# Designing a nanobody against a UrcA family protein

The target is a UrcA family protein from Alphaproteobacteria.

Target sequence: MKKTVLLAGALLASLQSHAVTAQSLPRYDVKAHCREVAAFGGAFSESTMDGCMQMEQSAYDQLKRTFPDLSASMRKHCDEVASFGGHGSYSTLQGCIQMEQSSARRNAGTEFKY

Starting nanobody, numbered sequentially: QVQLVESGGGLVQAGGSLRLSCAASGYRVGIMNFGWFRQAPGKEREGVAAMLSLSGLILYADSVKGRFTISRDKGKNTVYLQMDSLKPEDTATYYCAALRNSLAQGETGQWGQGTQVTVSS

Folding the sequences together gives this model.
């Protein structure tokens, strides 16, 4: 029991950790992203910084629940869209996923008209 | 390759309005970030308005808030800047840029010639 519990615990933790890590949410530099947002137009805005950080936190918290259940191709595609050439943004990642899911539903019902 | 073409500039009296257009090809305006920038002679280029399409975030410089509106038409693949209550201080060359995940400037070579806006007293 005790040795079996340790082995089972380690194995379960390893398997769960491995699965979550392989499909886990990317880590973005949210503060750097929001500093760029807050400085747009020249003058840094503390209220814009705060609003950006709140938007990013909300998107992150929702994505933690749903991101692991997405297909590998959608995860990879939207990570690239949200982060390439910049710091990354969870609100952009969330928007990409919503757009891709909406498009997939539309494509399932679309037929080409000759 | 992305191409952006600005139009709609001109001479207008203070208090007047103009609508600038940015026709895009090679990008879909519904999923890309776009920005309007301006540069007056002897000054650095400054951000005016930005639309971060996927996040839904819209940004304005403090100097234009309440007077300028950024929008898009996905069917025409075009981004707009509606400029109302124009002031002489708005006189500048206006540029449209496609933005990746950085707001500092567009991608290399993704600026047009710009469109001149001149606001007379």
């Amino acid at each position: 029991m005790k040795k079996t519990v340790l082995l089972a615990g380690a194995l379960l933790a390893s398997l769960q950790s491995h699965a979550v890590t392989a499909q886990s949410l990317p880590r973005y530099d949210v503060k750097a992203h929001c500093r760029e947002v807050a400085a747009f137009g020249g003058a840094f805005s503390e209220s814009t910084m705060d609003g950006c950080m709140q938007m990013e936190q909300s998107a992150y918290d929702q994505l933690k629940r749903t991101f692991p259940d997405l297909s590998a191709s959608m995860r990879k595609h939207c990570d690239e869209v949200a982060s390439f050439g910049g710091h990354g943004s969870y609100s952009t990642l969330q928007g990409c996923i919503q757009m891709e899911q909406s498009s997939a539903r539309r494509n399932a019902g679309t037929e080409f008209k000759y | 390759q992305v191409q952006l073409v600005e139009s709609g500039g001109g001479l207008v009296q203070a208090g007047g309005s103009l609508r600038l257009s940015c026709a895009a090809s090679g990008y879909r305006v519904g999923i890309m970030n776009f920005g309007w920038f301006r540069q007056a002679p002897g000054k650095e280029r400054e951000g005016v308005a930005a639309m971060l399409s996927l996040s839904g975030l819209i940004l304005y410089a403090d100097s234009v808030k309440g007077r300028f509106t950024i929008s898009r038409d996905k069917g025409k693949n075009t981004v707009y800047l509606q400029m109302d209550s124009l002031k002489p201080e708005d006189t500048a060359t206006y540029y449209c840029a496609a933005l990746r995940n950085s707001l500092a400037q567009g991608e290399t070579g993704q600026w047009g010639q710009g469109t001149q806006v001149t606001v007379s007293s």

All structures here, and all changes in binding, are computed rather than measured.

## Mutant 1

The binder's Ser102, in CDR3, hydrogen-bonds to the target's Glu36. How does serine 102 to aspartate rate for binding?

Result: Very harmful, the prediction says. No reliable pose emerges, probably because aspartate trades a hydrogen-bond donor for a charge that repels Glu36.

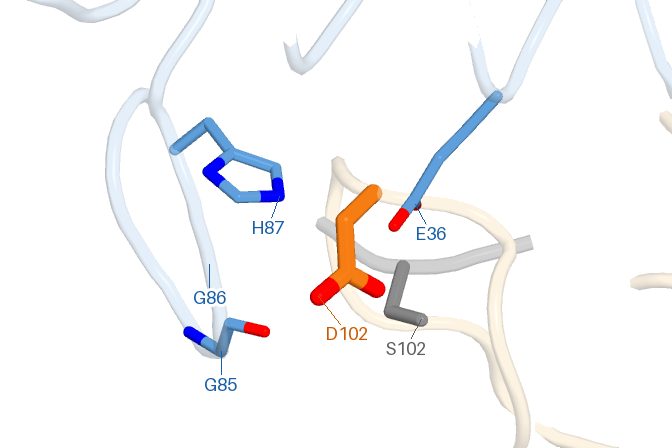
Serine 102 to aspartate near target Glu36, Gly85, Gly86 and His87, with the old side chain gray, the new orange and the target blue. Only one of the repeated predictions is pictured each time, with dashes for its possible hydrogen bonds; only those that persist from model to model count as bonds in the text.

## Mutant 2

Binder Ser53, in CDR2, has no consistent contact, while Arg100, in CDR3, rests on target Phe84. True or false: serine 53 to valine plus arginine 100 to threonine changes binding very little?

Result: False; predicted binding improves, and this becomes the baseline. Thr100 meets Phe84 and Gly85, while Val53 makes no regular contact. Binder Leu57 gains target Met55, but binder Phe37 loses Phe40 and Asn101 loses Ser83. Neither substitution can be credited alone.

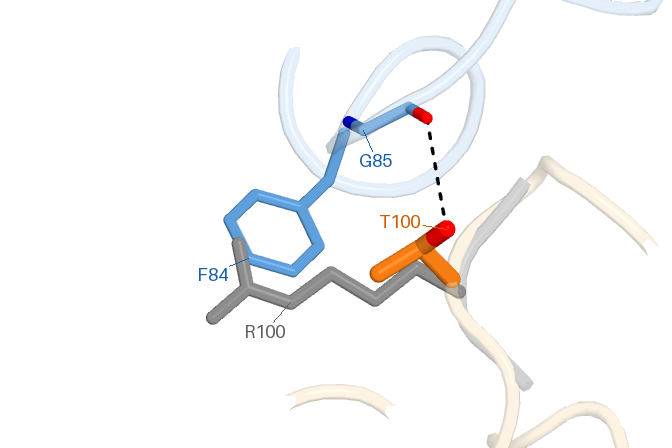
Arginine 100 to threonine beside target Phe84 and Gly85.

## Mutant 3

Binder Ser55, in CDR2, lies against target Ser91. Say we make serine 55 to phenylalanine: gain, loss or no real change?

Result: A large predicted loss. The complex cannot be modelled with confidence; the bulky, nonpolar ring may fit poorly here.

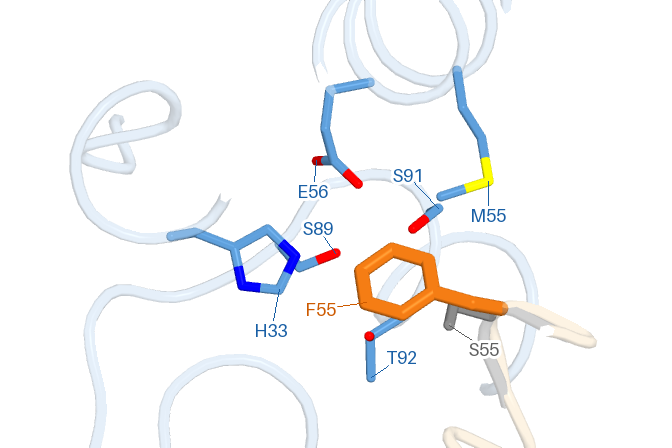
Serine 55 to phenylalanine, overlaid on the earlier pose near target His33, Met55, Glu56 and Ser91.

## Mutant 4

Binder Ile31, in CDR1, has no stable contact in the baseline. Does binding survive isoleucine 31 to asparagine intact?

Result: No, it is predicted to weaken. Asn31 only grazes target Met99, and binder Leu57 loses target Met55. These small shifts offer no clear explanation.

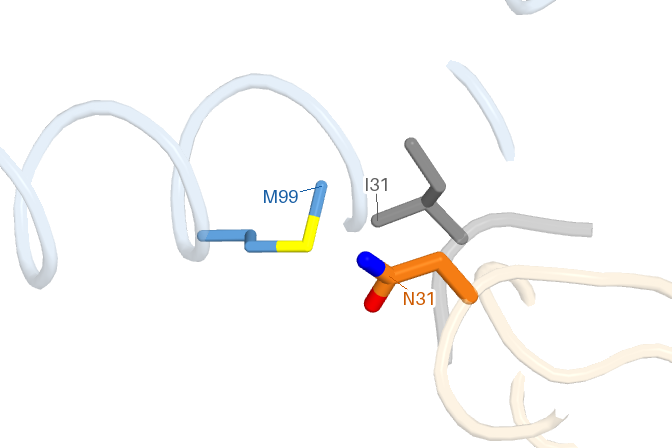
Isoleucine 31 to asparagine beside target Met99.

## Mutant 5

Binder Leu103, in CDR3, touches target Glu36, Val37 and Phe40, and its backbone hydrogen-bonds to Glu36. Would leucine 103 to glutamate outcompete the baseline?

Result: No, it is expected to lose badly. No dependable pose is found. A carboxylate probably suits neither the hydrophobic patch nor the acidic Glu36.

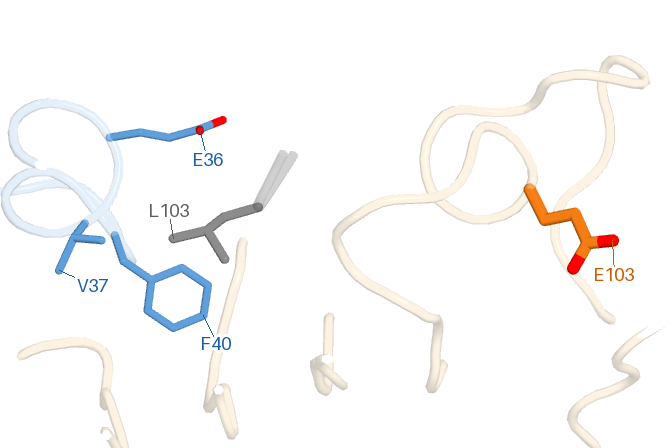
Leucine 103 to glutamate, overlaid on the earlier pose near target Glu36, Val37 and Phe40.

## Mutant 6

Binder Leu54, in CDR2, nestles against target Thr92, Gly95, Cys96 and Met99. How does leucine 54 to arginine rate?

Result: Very harmful, as modelled. The pose becomes uncertain, plausibly because a long, charged side chain replaces leucine on a largely nonpolar helix face.

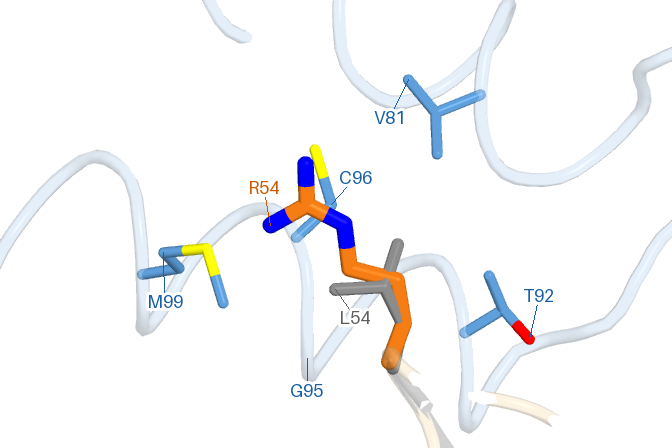
Leucine 54 to arginine near target Thr92, Gly95, Cys96 and Met99.

## Mutant 7

Binder Gly30, in CDR1, brushes target Met99, and Ala50, in CDR2, sits against Phe40. True or false: glycine 30 to asparagine plus alanine 50 to glycine changes binding very little?

Result: False; computed binding deteriorates. Asn30 still only brushes Met99, and Gly50 scarcely reaches Phe40. The missing methyl group may matter, but either substitution could be responsible.

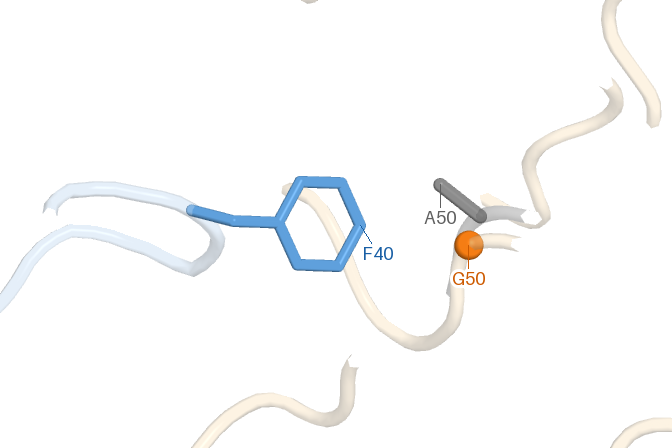
Alanine 50 to glycine beside target Phe40.

## Mutant 8

Binder Gly109, in CDR3, makes no lasting contact. Say we introduce glycine 109 to leucine: gain, loss or no real change?

Result: A predicted gain, giving a new baseline. Leu109 reaches target Phe84 and probably helps by covering more of its hydrophobic ring.

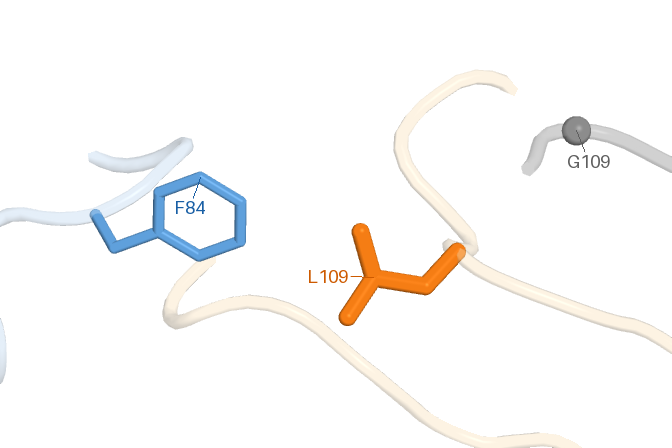
Glycine 109 to leucine beside target Phe84, with the old binder overlaid on the new pose.

## Mutant 9

Binder Thr100 contacts target Phe84 and Gly85. Does binding survive threonine 100 to phenylalanine intact?

Result: No, it weakens sharply in the prediction. Phe100 keeps both partners and binder Asn101 gains packing against Ala82, but Leu109 loses Phe84. The rigid ring may crowd the loop.

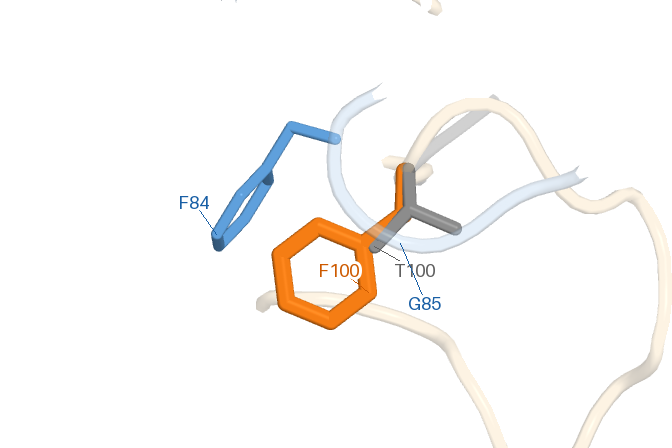
Threonine 100 to phenylalanine beside target Phe84 and Gly85.

## Mutant 10

Binder Leu59, in CDR2, leans on target Val37 and Phe40. Would leucine 59 to isoleucine outcompete the baseline?

Result: Plausibly not; they are predicted to be evenly matched, and Leu59 stays. Isoleucine, similarly sized and hydrophobic, keeps both contacts. Binder Leu109 loses Phe84 here too, so that loss alone need not be costly.

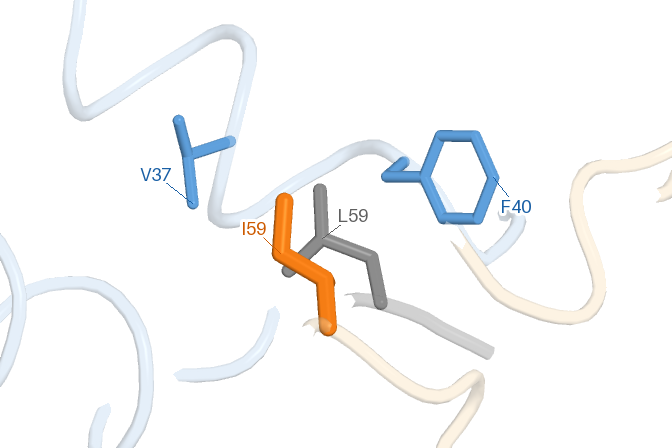
Leucine 59 to isoleucine beside target Val37 and Phe40.

## Mutant 11

Binder Ser55 still touches target Ser91. How does serine 55 to isoleucine rate?

Result: Very harmful, by computation. Ile55 meets Ser91 and Thr92, while binder Leu57 loses target Val37. A branched, nonpolar group may sit awkwardly among these polar neighbors.

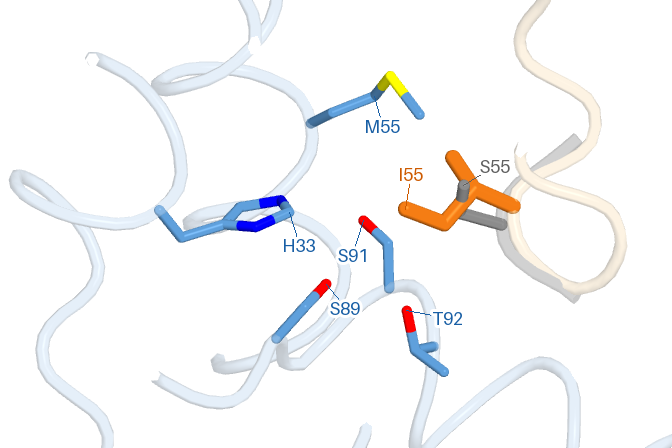
Serine 55 to isoleucine near target His33, Met55, Ser91 and Thr92.

## Mutant 12

Binder Ser102 hydrogen-bonds to target Glu36. True or false: serine 102 to lysine changes binding very little?

Result: False; modelled binding declines. Despite its opposite charge, Lys102 does not pair with Glu36 and lies against Gly85 and Gly86 instead. Binder Leu103 also loses Phe40. Lysine seems too long to replace serine's bond.

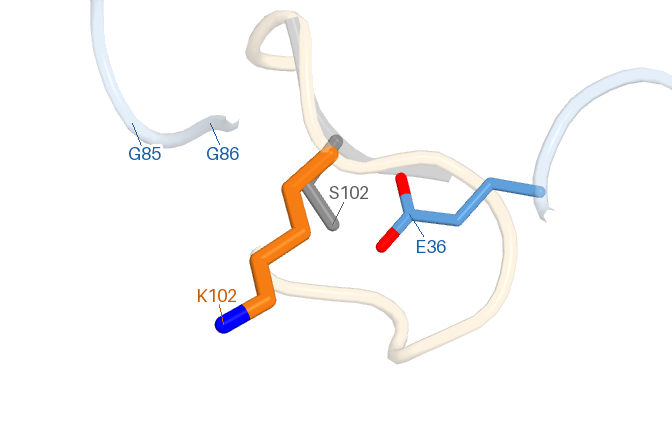
Serine 102 to lysine near target Glu36, Gly85 and Gly86.

## Mutant 13

Say we take binder Ser55, which touches target Ser91, and make serine 55 to tyrosine. Gain, loss or no real change?

Result: A large computed loss. Tyr55 hydrogen-bonds to target His33 and Glu56 and packs against His33, Met55 and Ser91, while binder Leu57 loses Val37. The new contacts do not explain the drop, though the long ring may displace CDR2.

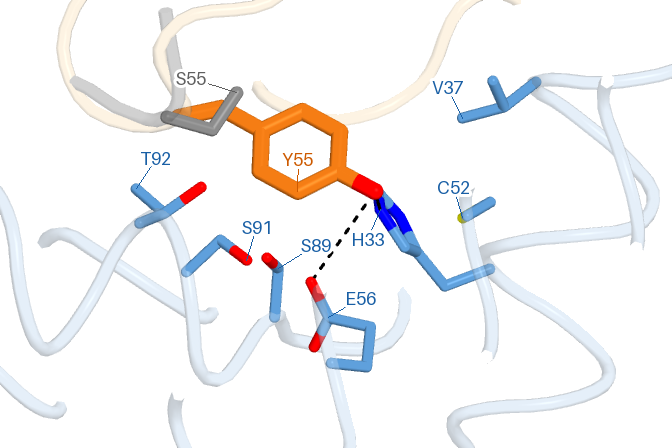
Serine 55 to tyrosine near target His33, Val37, Glu56 and Ser91.

## Mutant 14

Binder Leu54 covers target Thr92, Gly95, Cys96 and Met99, and Leu59 touches Val37 and Phe40. Does binding survive leucine 54 to glutamine plus leucine 59 to isoleucine intact?

Result: No, it is expected to weaken. Gln54 gains Val81 and a hydrogen bond to Cys96's backbone but loses Gly95 and Met99. Binder Ser55 gains Thr92. Ile59 keeps its contacts and was neutral alone, so the polar glutamine is the likely cause.

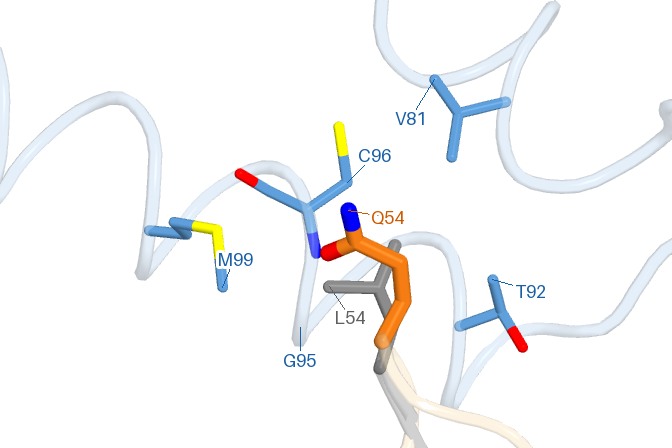
Leucine 54 to glutamine near target Val81, Thr92, Gly95, Cys96 and Met99.

## Mutant 15

Binder Ser55 rests on target Ser91. Would serine 55 to aspartate outcompete the baseline?

Result: No, it is predicted to fall far behind. Asp55 hydrogen-bonds to Thr92's side chain and backbone but lies near target Glu56, and binder Leu57 loses Val37. Charge repulsion probably outweighs the new bonds.

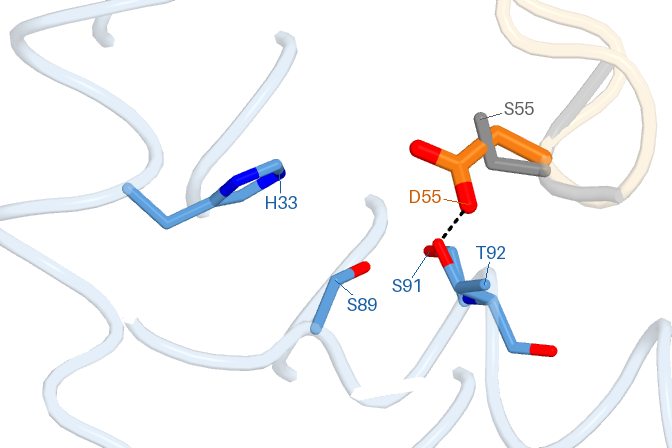
Serine 55 to aspartate near target His33, Ser89, Ser91 and Thr92.

## Mutant 16

Target Ser91 remains binder Ser55's partner. How does serine 55 to histidine rate?

Result: Beneficial in the prediction, and this becomes the baseline. His55 hydrogen-bonds to target His33 and Glu56 and lies against Met55 and Ser91. Binder Asn101 gains packing against Phe84. Tyrosine bonds to the same partners, so the advantage may be reaching them with a smaller polar ring.

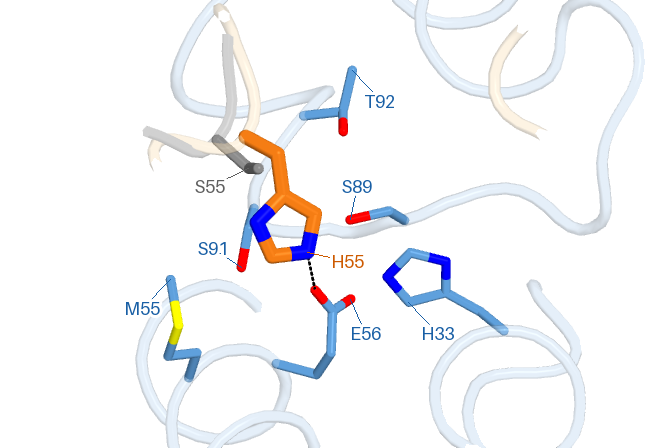
Serine 55 to histidine near target His33, Met55, Glu56 and Ser91.

## Mutant 17

Binder Ser102 retains its hydrogen bond to target Glu36. True or false: serine 102 to alanine changes binding very little?

Result: False; predicted binding drops steeply. Ala102 merely skims Glu36 and Phe84 to Gly86. Binder Asn101 loses its Phe84 packing, though His55 and Leu57 gain some contact. Alanine removes only the hydroxyl, suggesting that its hydrogen bond matters greatly.

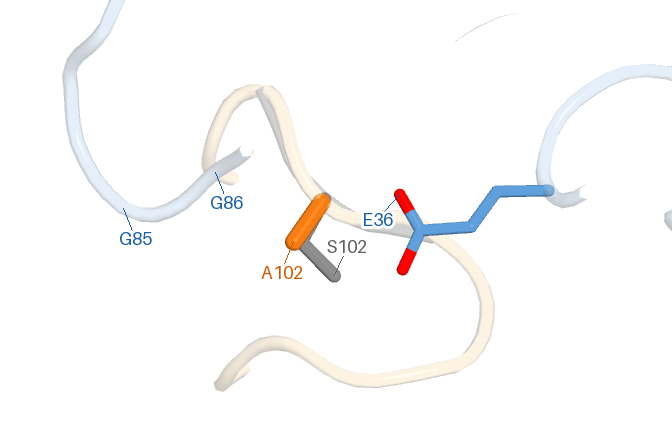
Serine 102 to alanine near target Glu36, Gly85 and Gly86.

## Mutant 18

Binder Leu54 sits on target Thr92, Gly95, Cys96 and Met99. Say we make leucine 54 to serine: gain, loss or no real change?

Result: A large modelled loss, with no trustworthy pose. Small, polar serine probably leaves this hydrophobic surface uncovered.

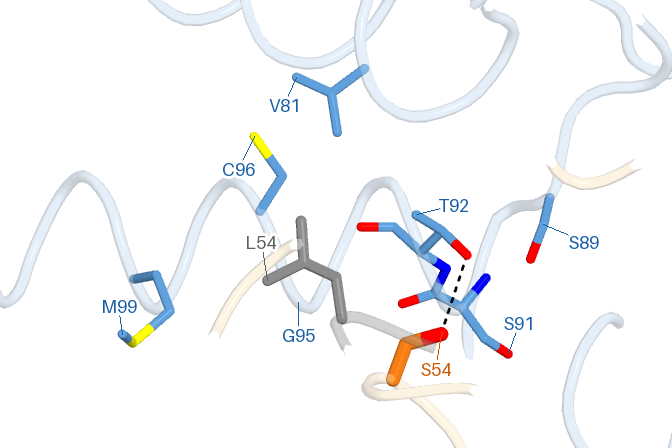
Leucine 54 to serine near target Thr92, Gly95, Cys96 and Met99.

## What this target wants

The best design is mutant 16, predicted to bind far better than the start. It carries serine 53 to valine, serine 55 to histidine, arginine 100 to threonine and glycine 109 to leucine.

Final sequence: QVQLVESGGGLVQAGGSLRLSCAASGYRVGIMNFGWFRQAPGKEREGVAAMLVLHGLILYADSVKGRFTISRDKGKNTVYLQMDSLKPEDTATYYCAALTNSLAQGETLQWGQGTQVTVSS

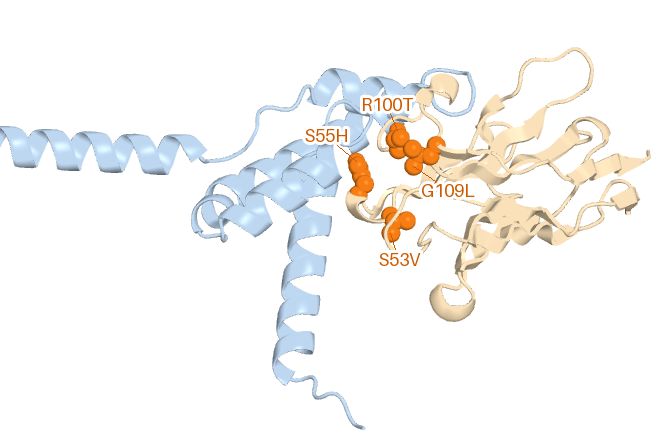
The final complex, with the target pale blue, the binder pale orange and the changed side chains as orange spheres.

The predictions favor aliphatic side chains on the target's hydrophobic patches: binder Leu54 on the helix from Thr92 to Met99, Ile31 near Met99, and Leu103 with leucine or isoleucine at 59 on Val37 and Phe40. Binder Phe37 and Ala50 also meet Phe40. Around target Phe84, they favor compact Thr100 and hydrophobic Leu109, alongside Asn101, which hydrogen-bonds to the backbone of Val81, Ala82 and Phe84 and is never varied.

Polar contacts appear to need a precise fit: binder Ser102 for target Glu36, and His55 for His33 and Glu56. The predictions argue against acidic residues at binder positions 55, 102 and 103, polar or charged replacements for Leu54, and phenylalanine at 100. They also disfavor alanine or lysine at 102 and phenylalanine, tyrosine or isoleucine at 55, even where these add contacts.